Client: A phenylalanine on a loop stands out at this site on the target, a DUF1905 domain-containing protein from Nocardioides.

The target sequence is: MESAAAGGEPDGGGTWEFEAEPWPYETGSWVFVTLPEDVDEEVRLLSGPRRGFGSVRVEVSCGSSTWSTSVFPSADGFVLPLKAAVRRAELLEVGSPARFTLRLL

The starting nanobody is: QVQLVESGGGLVQAGGSLRLSCAASGRTSDIFIMGWFRQAPGKERESVAAINLPLGRTHYADSVKGRFTISRDNSKNTVYLQMNSLKPEDTAVYYCAADVGARGVEVSDYDYWGQGTQVTVSS

The predicted pose of the binder on its target:
Amino acid sequence: MESAAAGGEPDGGGTWEFEAEPWPYETGSWVFVTLPEDVDEEVRLLSGPRRGFGSVRVEVSCGSSTWSTSVFPSADGFVLPLKAAVRRAELLEVGSPARFTLRLL
Amino acid sequence: QVQLVESGGGLVQAGGSLRLSCAASGRTSDIFIMGWFRQAPGKERESVAAINLPLGRTHYADSVKGRFTISRDNSKNTVYLQMNSLKPEDTAVYYCAADVGARGVEVSDYDYWGQGTQVTVSS
Repeated sequence: MESAAAGGEPDGGGTWEFEAEPWPYETGSWVFVTLPEDVDEEVRLLSGPRRGFGSVRVEVSCGSSTWSTSVFPSADGFVLPLKAAVRRAELLEVGSPARFTLRLL
Repeated sequence: QVQLVESGGGLVQAGGSLRLSCAASGRTSDIFIMGWFRQAPGKERESVAAINLPLGRTHYADSVKGRFTISRDNSKNTVYLQMNSLKPEDTAVYYCAADVGARGVEVSDYDYWGQGTQVTVSS
């Protein structure tokens, strides 16, 4: 088996798997996860030119869901928004860690 | 669903100012980004300014940086576009738009659109 996929894959449309705990936006139906520091750093290094708001387009997988969105810069690193429909489909709860796969687009 | 209503357009002399307003109603808690776009005759609709409602971040097209300011009311149902130092090149129909998918600032990223308000800048 080709072992190039073991560990991190920082180049050529990098893909990361990580665990993160959803946290709430104060109002509205949006909840976020913060990318772990090592994933955040690699996304910064491997992403191309930033889009509006300094964001990076990504494909995200969690459980059986895969969707396209963006990660946005914040004081604590890139944050990934999770809208209510995704949270309902995957039973994501504030304070309960979940596993995500994130791929650069 | 979300409804967006623009107001504040009109005729102004070059160098003047206008303030556009966009009132949102309906399921406004689903809105992640609100933006202003414009379309001049014979041109593609283009991004002008946008604000990321949860995080408070703003984005401006290069052609309007330093002259236009996007802001939001504390009530969170209205965004504004303050347009200063207006030029004839700013003449266009201005549209308010809302993105519920957290995608970005491109025209194709927005789900809901207002009817538009005309801004005409005379030389």

How do they meet?

Consultant: Every structure and binding outcome here comes from computational prediction, not measurement. Numbering runs sequentially along each chain, without an antibody scheme. That phenylalanine is target F53, surrounded by binder I33, A50, N52, R57, H59 and V105. Binder F32, in CDR1, lies against target W30, F32, F72 and P81, while the CDR3 backbone hydrogen bonds to the target strand at T69 and S70.

Client: What happens with I to Y at position 33 and P to T at position 54?

Consultant: The design ranks lower than the start. In CDR1, Y33 meets target F53 and F72, as isoleucine does. In CDR2, T54 still touches target Y25 and F32 but loses proline's backbone hydrogen bond to Y25. Binder N52 and H59 also lose contact with target F53 and G52, respectively. Either substitution could be responsible.

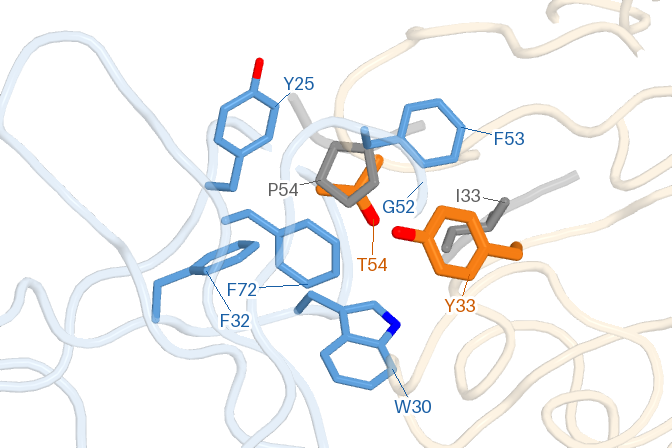
I to Y at position 33 and P to T at position 54 near target Y25, F53 and F72, with old side chains gray, new ones orange and target residues blue. Here and below, any dashes link polar atoms that lie close in one sampled model; the description keeps to bonds found in a majority of the models.

Client: And F to L at position 32, A to Y at position 50 and T to M at position 58?

Consultant: Predicted affinity is far lower than for the start. The originals offer F32's aromatic packing and, from CDR2, A50 against target F53 with T58 just grazing it. The variant cannot be placed reliably, so its contacts cannot tell us which change matters.

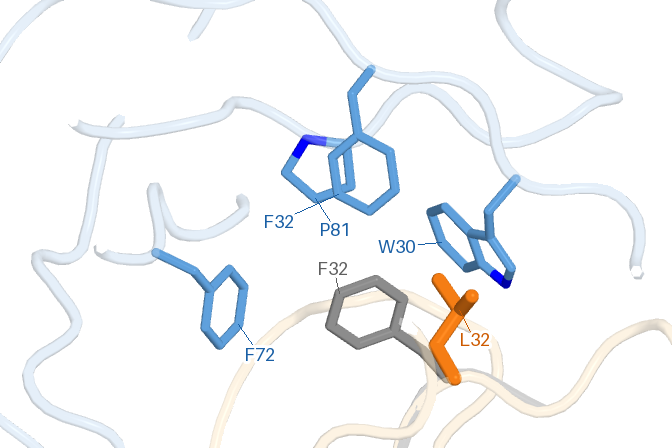
F to L at position 32, overlaid on the earlier pose, with target W30, F32, F72 and P81.

Client: What about I to L at position 33 alone?

Consultant: It is far less likely to bind, by the model, so the start remains the best design so far. I33 rests against target F53 and F72; with leucine, no dependable binding arrangement emerges. These side chains are equal in size but branch differently, suggesting that shape matters here.

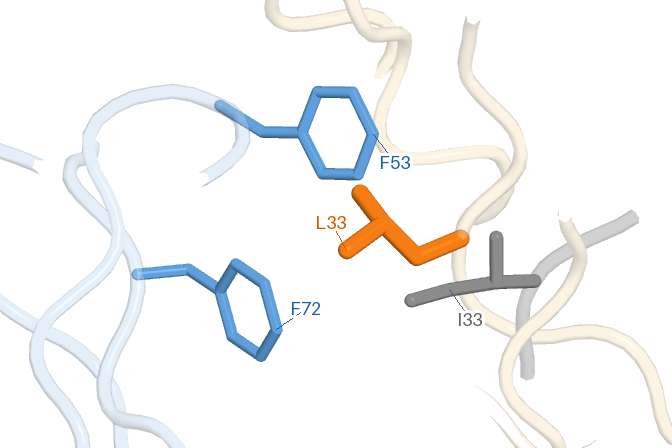
I to L at position 33, beside target F53 and F72.

Client: How does R to L at position 103 fare?

Consultant: It ranks higher and becomes the best design so far. This CDR3 residue keeps its backbone hydrogen bond to target S70 and now also packs against target R57 and T69. Leucine probably suits their nonpolar portions, and it removes a positive charge near the target's arginine.

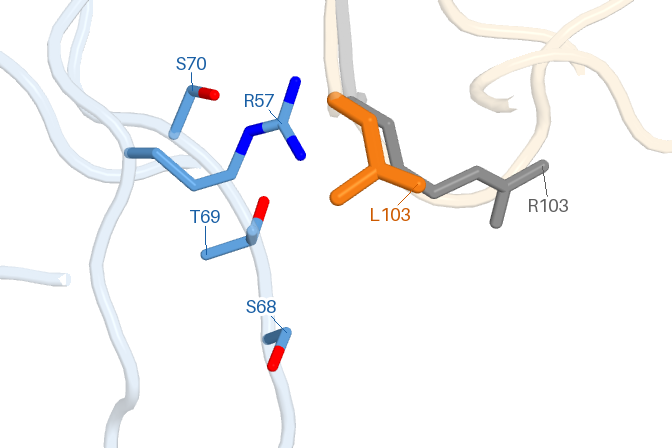
R to L at position 103, with target R57, S68, T69 and S70.

Client: From there, what about A to P at position 102, L to F at position 103 and E to L at position 106?

Consultant: That step ranks far lower. P102 retains backbone bonding to target S70 and reaches F72, but gives up alanine's contact with W30 and hydrogen bond to T69. Proline has no backbone NH to donate, which may contribute. F103 keeps leucine's contacts and adds target S68, while position 106 stays marginal. No substitution is isolated.

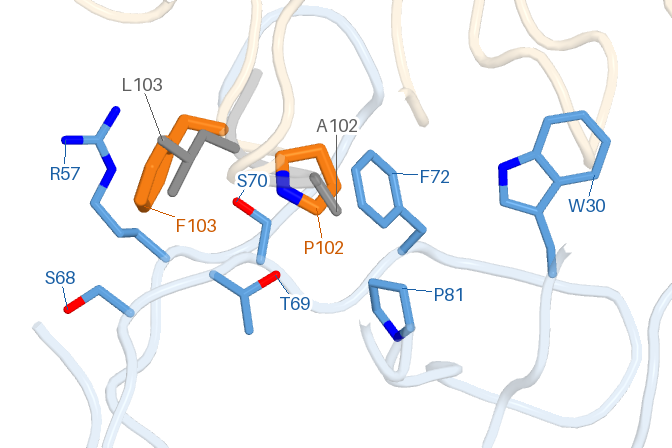
A to P at position 102 and L to F at position 103, near target W30, R57, T69 and S70.

Client: And A to H at position 102?

Consultant: Predicted affinity is much lower. Alanine nestles against target W30 and P81 while its backbone bonds to T69 and S70. Histidine loses all of this and only brushes target R57, T69 and S70. Its ring is probably too large to let the loop sit close.

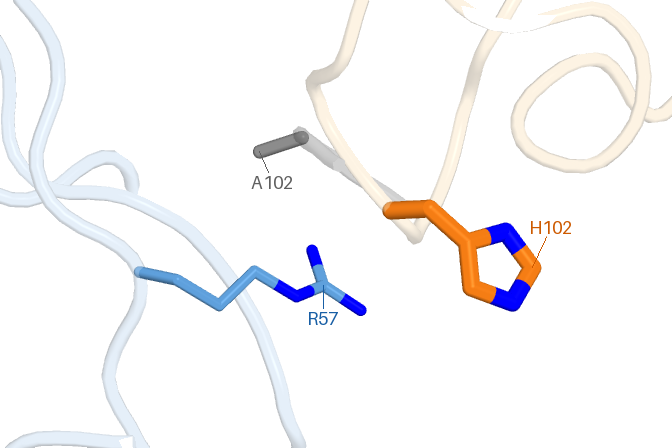
A to H at position 102 near target R57, with the old binder overlaid on the new pose.

Client: What comes of V to G at position 100 with G to F at position 101?

Consultant: The pair is far less likely to bind, by the model. G100 gains a backbone hydrogen bond to target K83, which valine hardly reaches, and F101 leans on K83 while keeping its bond to target T69. However, binder A102 loses its bond to T69, and binder R57 comes off target F53. The new contacts may come at the expense of the existing fit.

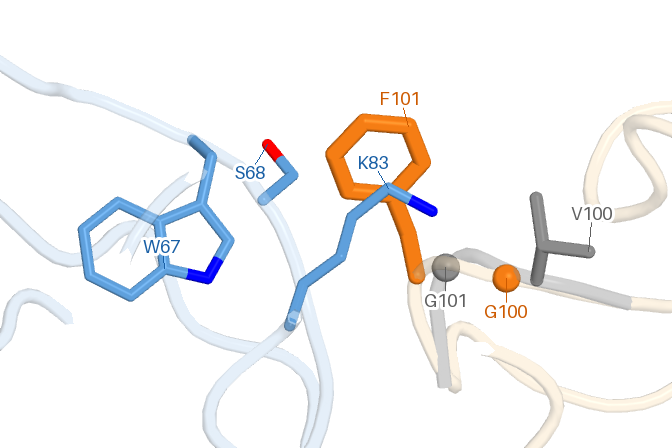
V to G at position 100 and G to F at position 101, with target W67, S68 and K83.

Client: In CDR1, what about S to P at position 29 and D to Y at position 30?

Consultant: The design ranks lower. Both positions make only glancing contact in the best design so far. Now P29 meets target S29 and Y30 meets target A84, while binder L55 leaves target F32. These contacts do not clearly explain the decline.

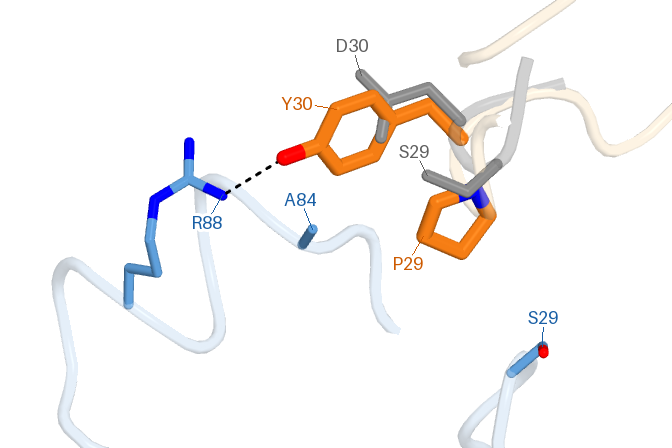
S to P at position 29 and D to Y at position 30, with target S29, A84 and R88.

Client: How about A to Q at position 102?

Consultant: It ranks much lower. Glutamine hydrogen bonds to target R57 but loses alanine's packing against W30 and P81, and neighbouring binder L103 loses its hold on target R57, T69 and S70. As with histidine, a larger side chain seems to displace the loop.

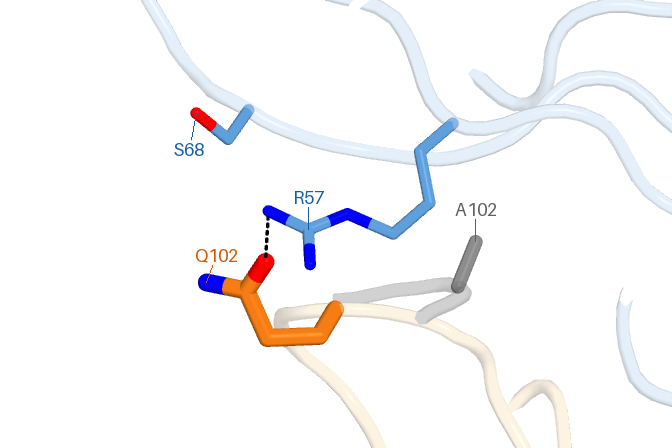
A to Q at position 102 near target R57 and S68, with the old binder overlaid on the new pose.

Client: In CDR2, what about N to S at position 52 and R to Y at position 57?

Consultant: Predicted affinity is higher, and both join L103 in the best design so far. Both positions still touch target F53, although binder A50 slips away from it. Y57 preserves arginine's hydrogen bond to the target P73 backbone and adds packing against that proline. Aromatic rings pair well with proline, a plausible reason, though S52 may contribute too.

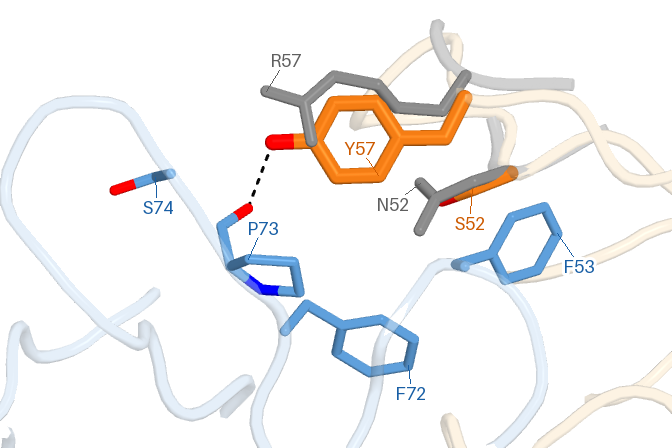
N to S at position 52 and R to Y at position 57, with target F53, F72, P73 and S74.

Client: What follows from S to D at position 29, Y to E at position 57 and A to G at position 102?

Consultant: This step is much less likely to bind, by the model. D29 stays peripheral, and E57 keeps target F53 but loses P73. G102 trades alanine's contacts for a backbone hydrogen bond to target S55, and the binder shifts. Losing the tyrosine ring or the alanine methyl could loosen the fit, despite a new salt bridge from binder D30 to target K83.

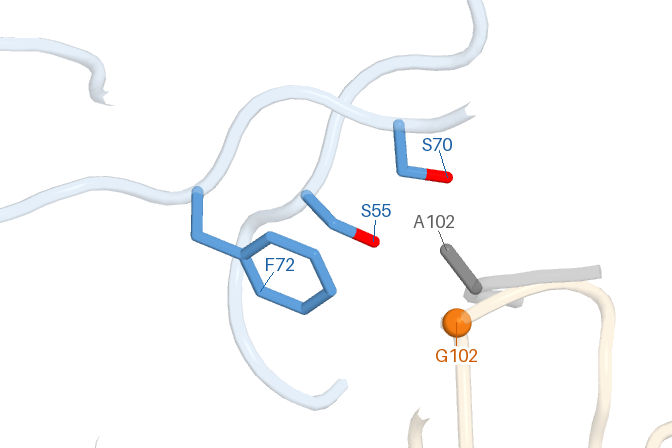
A to G at position 102 near target S55, S70 and F72, with the old binder overlaid on the new pose.

Client: And F to P at position 32?

Consultant: Predicted affinity is far lower. Phenylalanine spans target W30, F32, F72 and P81, whereas proline reaches only W30. Binder I31 also loses its backbone hydrogen bond to W30. Proline probably covers too little of this hydrophobic patch and may distort CDR1.

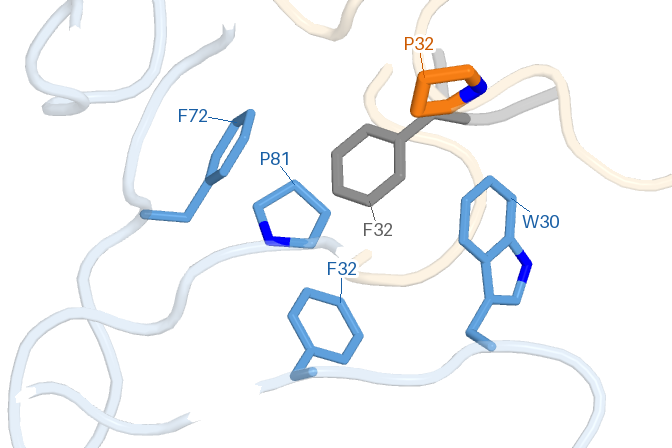
F to P at position 32, with target W30, F32, F72 and P81.

Client: What does V to I at position 100 do?

Consultant: It ranks about the same, so valine stays. Valine skims target W30, and isoleucine skims W30 and K83. The extra carbon apparently finds little to hold.

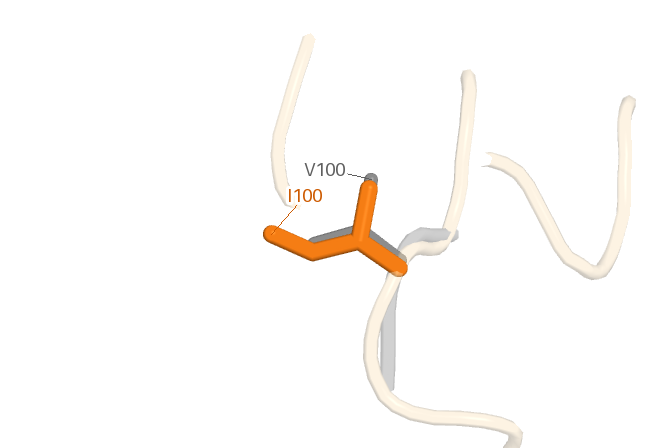
V to I at position 100, with no target residue close enough to draw.

Client: And L to D at position 103?

Consultant: That ranks far lower. Aspartate forms a salt bridge with target R57 and keeps the backbone bond to S70, but loses leucine's packing against S68 and T69. Binder A102 also parts from target W30. The charge pairing seemingly cannot repay the lost packing and the cost of stripping water from aspartate.

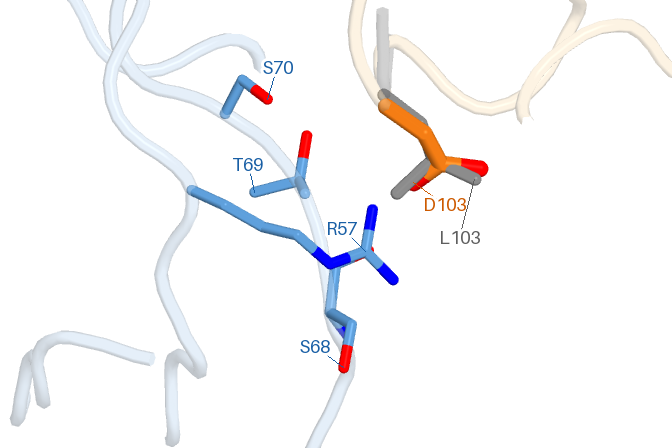
L to D at position 103, with target R57, S68, T69 and S70.

Client: What about A to V at position 50 with L to S at position 103?

Consultant: Predicted affinity is much lower. V50 makes fuller contact with target F53, but binder S52 loses its own. S103 keeps only the backbone bond to target S70. That echoes the packing lost with aspartate, though valine may share the blame.

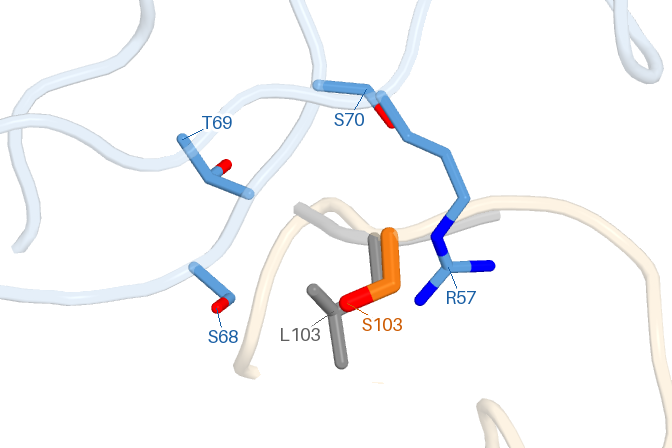
L to S at position 103, with target R57, S68, T69 and S70.

Client: And M to V at position 34, S to F at position 52 and G to N at position 101?

Consultant: This design is more likely to bind, by the model, and all three are kept. Where serine meets only target F53, F52 also reaches target F32 and F72, which binder F32 relinquishes while gaining target K83. N101 keeps the backbone bond to target T69 and adds a hydrogen bond to K83. Position 34, in CDR1, has no consistent target contact either way. The aromatic packing and added bond may both help, but their effects cannot be separated.

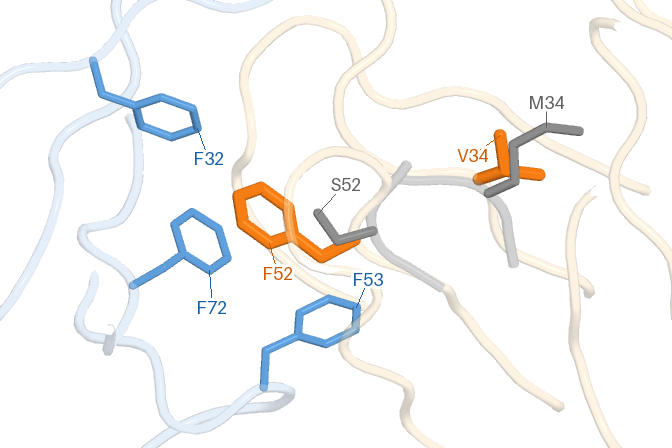
S to F at position 52 and M to V at position 34, with target F32, F53 and F72.

Client: Which design is best overall?

Consultant: That one, carrying V34, F52, Y57, N101 and L103. It ranks far higher than the start, and its interface is confidently predicted.

Its sequence is: QVQLVESGGGLVQAGGSLRLSCAASGRTSDIFIVGWFRQAPGKERESVAAIFLPLGYTHYADSVKGRFTISRDNSKNTVYLQMNSLKPEDTAVYYCAADVNALGVEVSDYDYWGQGTQVTVSS

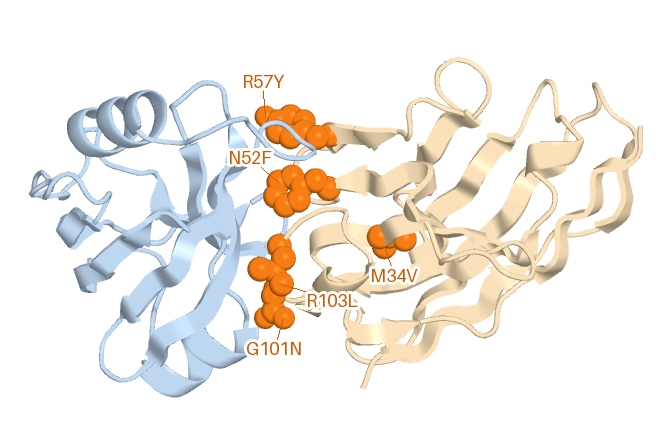
The whole final complex, with the target pale blue, the binder pale orange and side chains that differ from the start as orange spheres.

Client: So what does this target want from a binder?

Consultant: The predictions favor well-fitted hydrophobic cover for its aromatic residues: binder F32 against target W30 and P81, I33 against target F53, and rings at binder 52 and 57 around target F53, F72 and P73. Those rings, like N101 with its bond to target K83, have support only in combination with other substitutions.

They also favor a CDR3 backbone bonded to target T69 and S70, with a small alanine at 102 and a nonpolar leucine at 103. They argue against enlarging 102, making 103 charged or small and polar, removing the ring at 32, or even changing the branching at 33. New salt bridges and outlying contacts do not appear to compensate when that central fit is disturbed.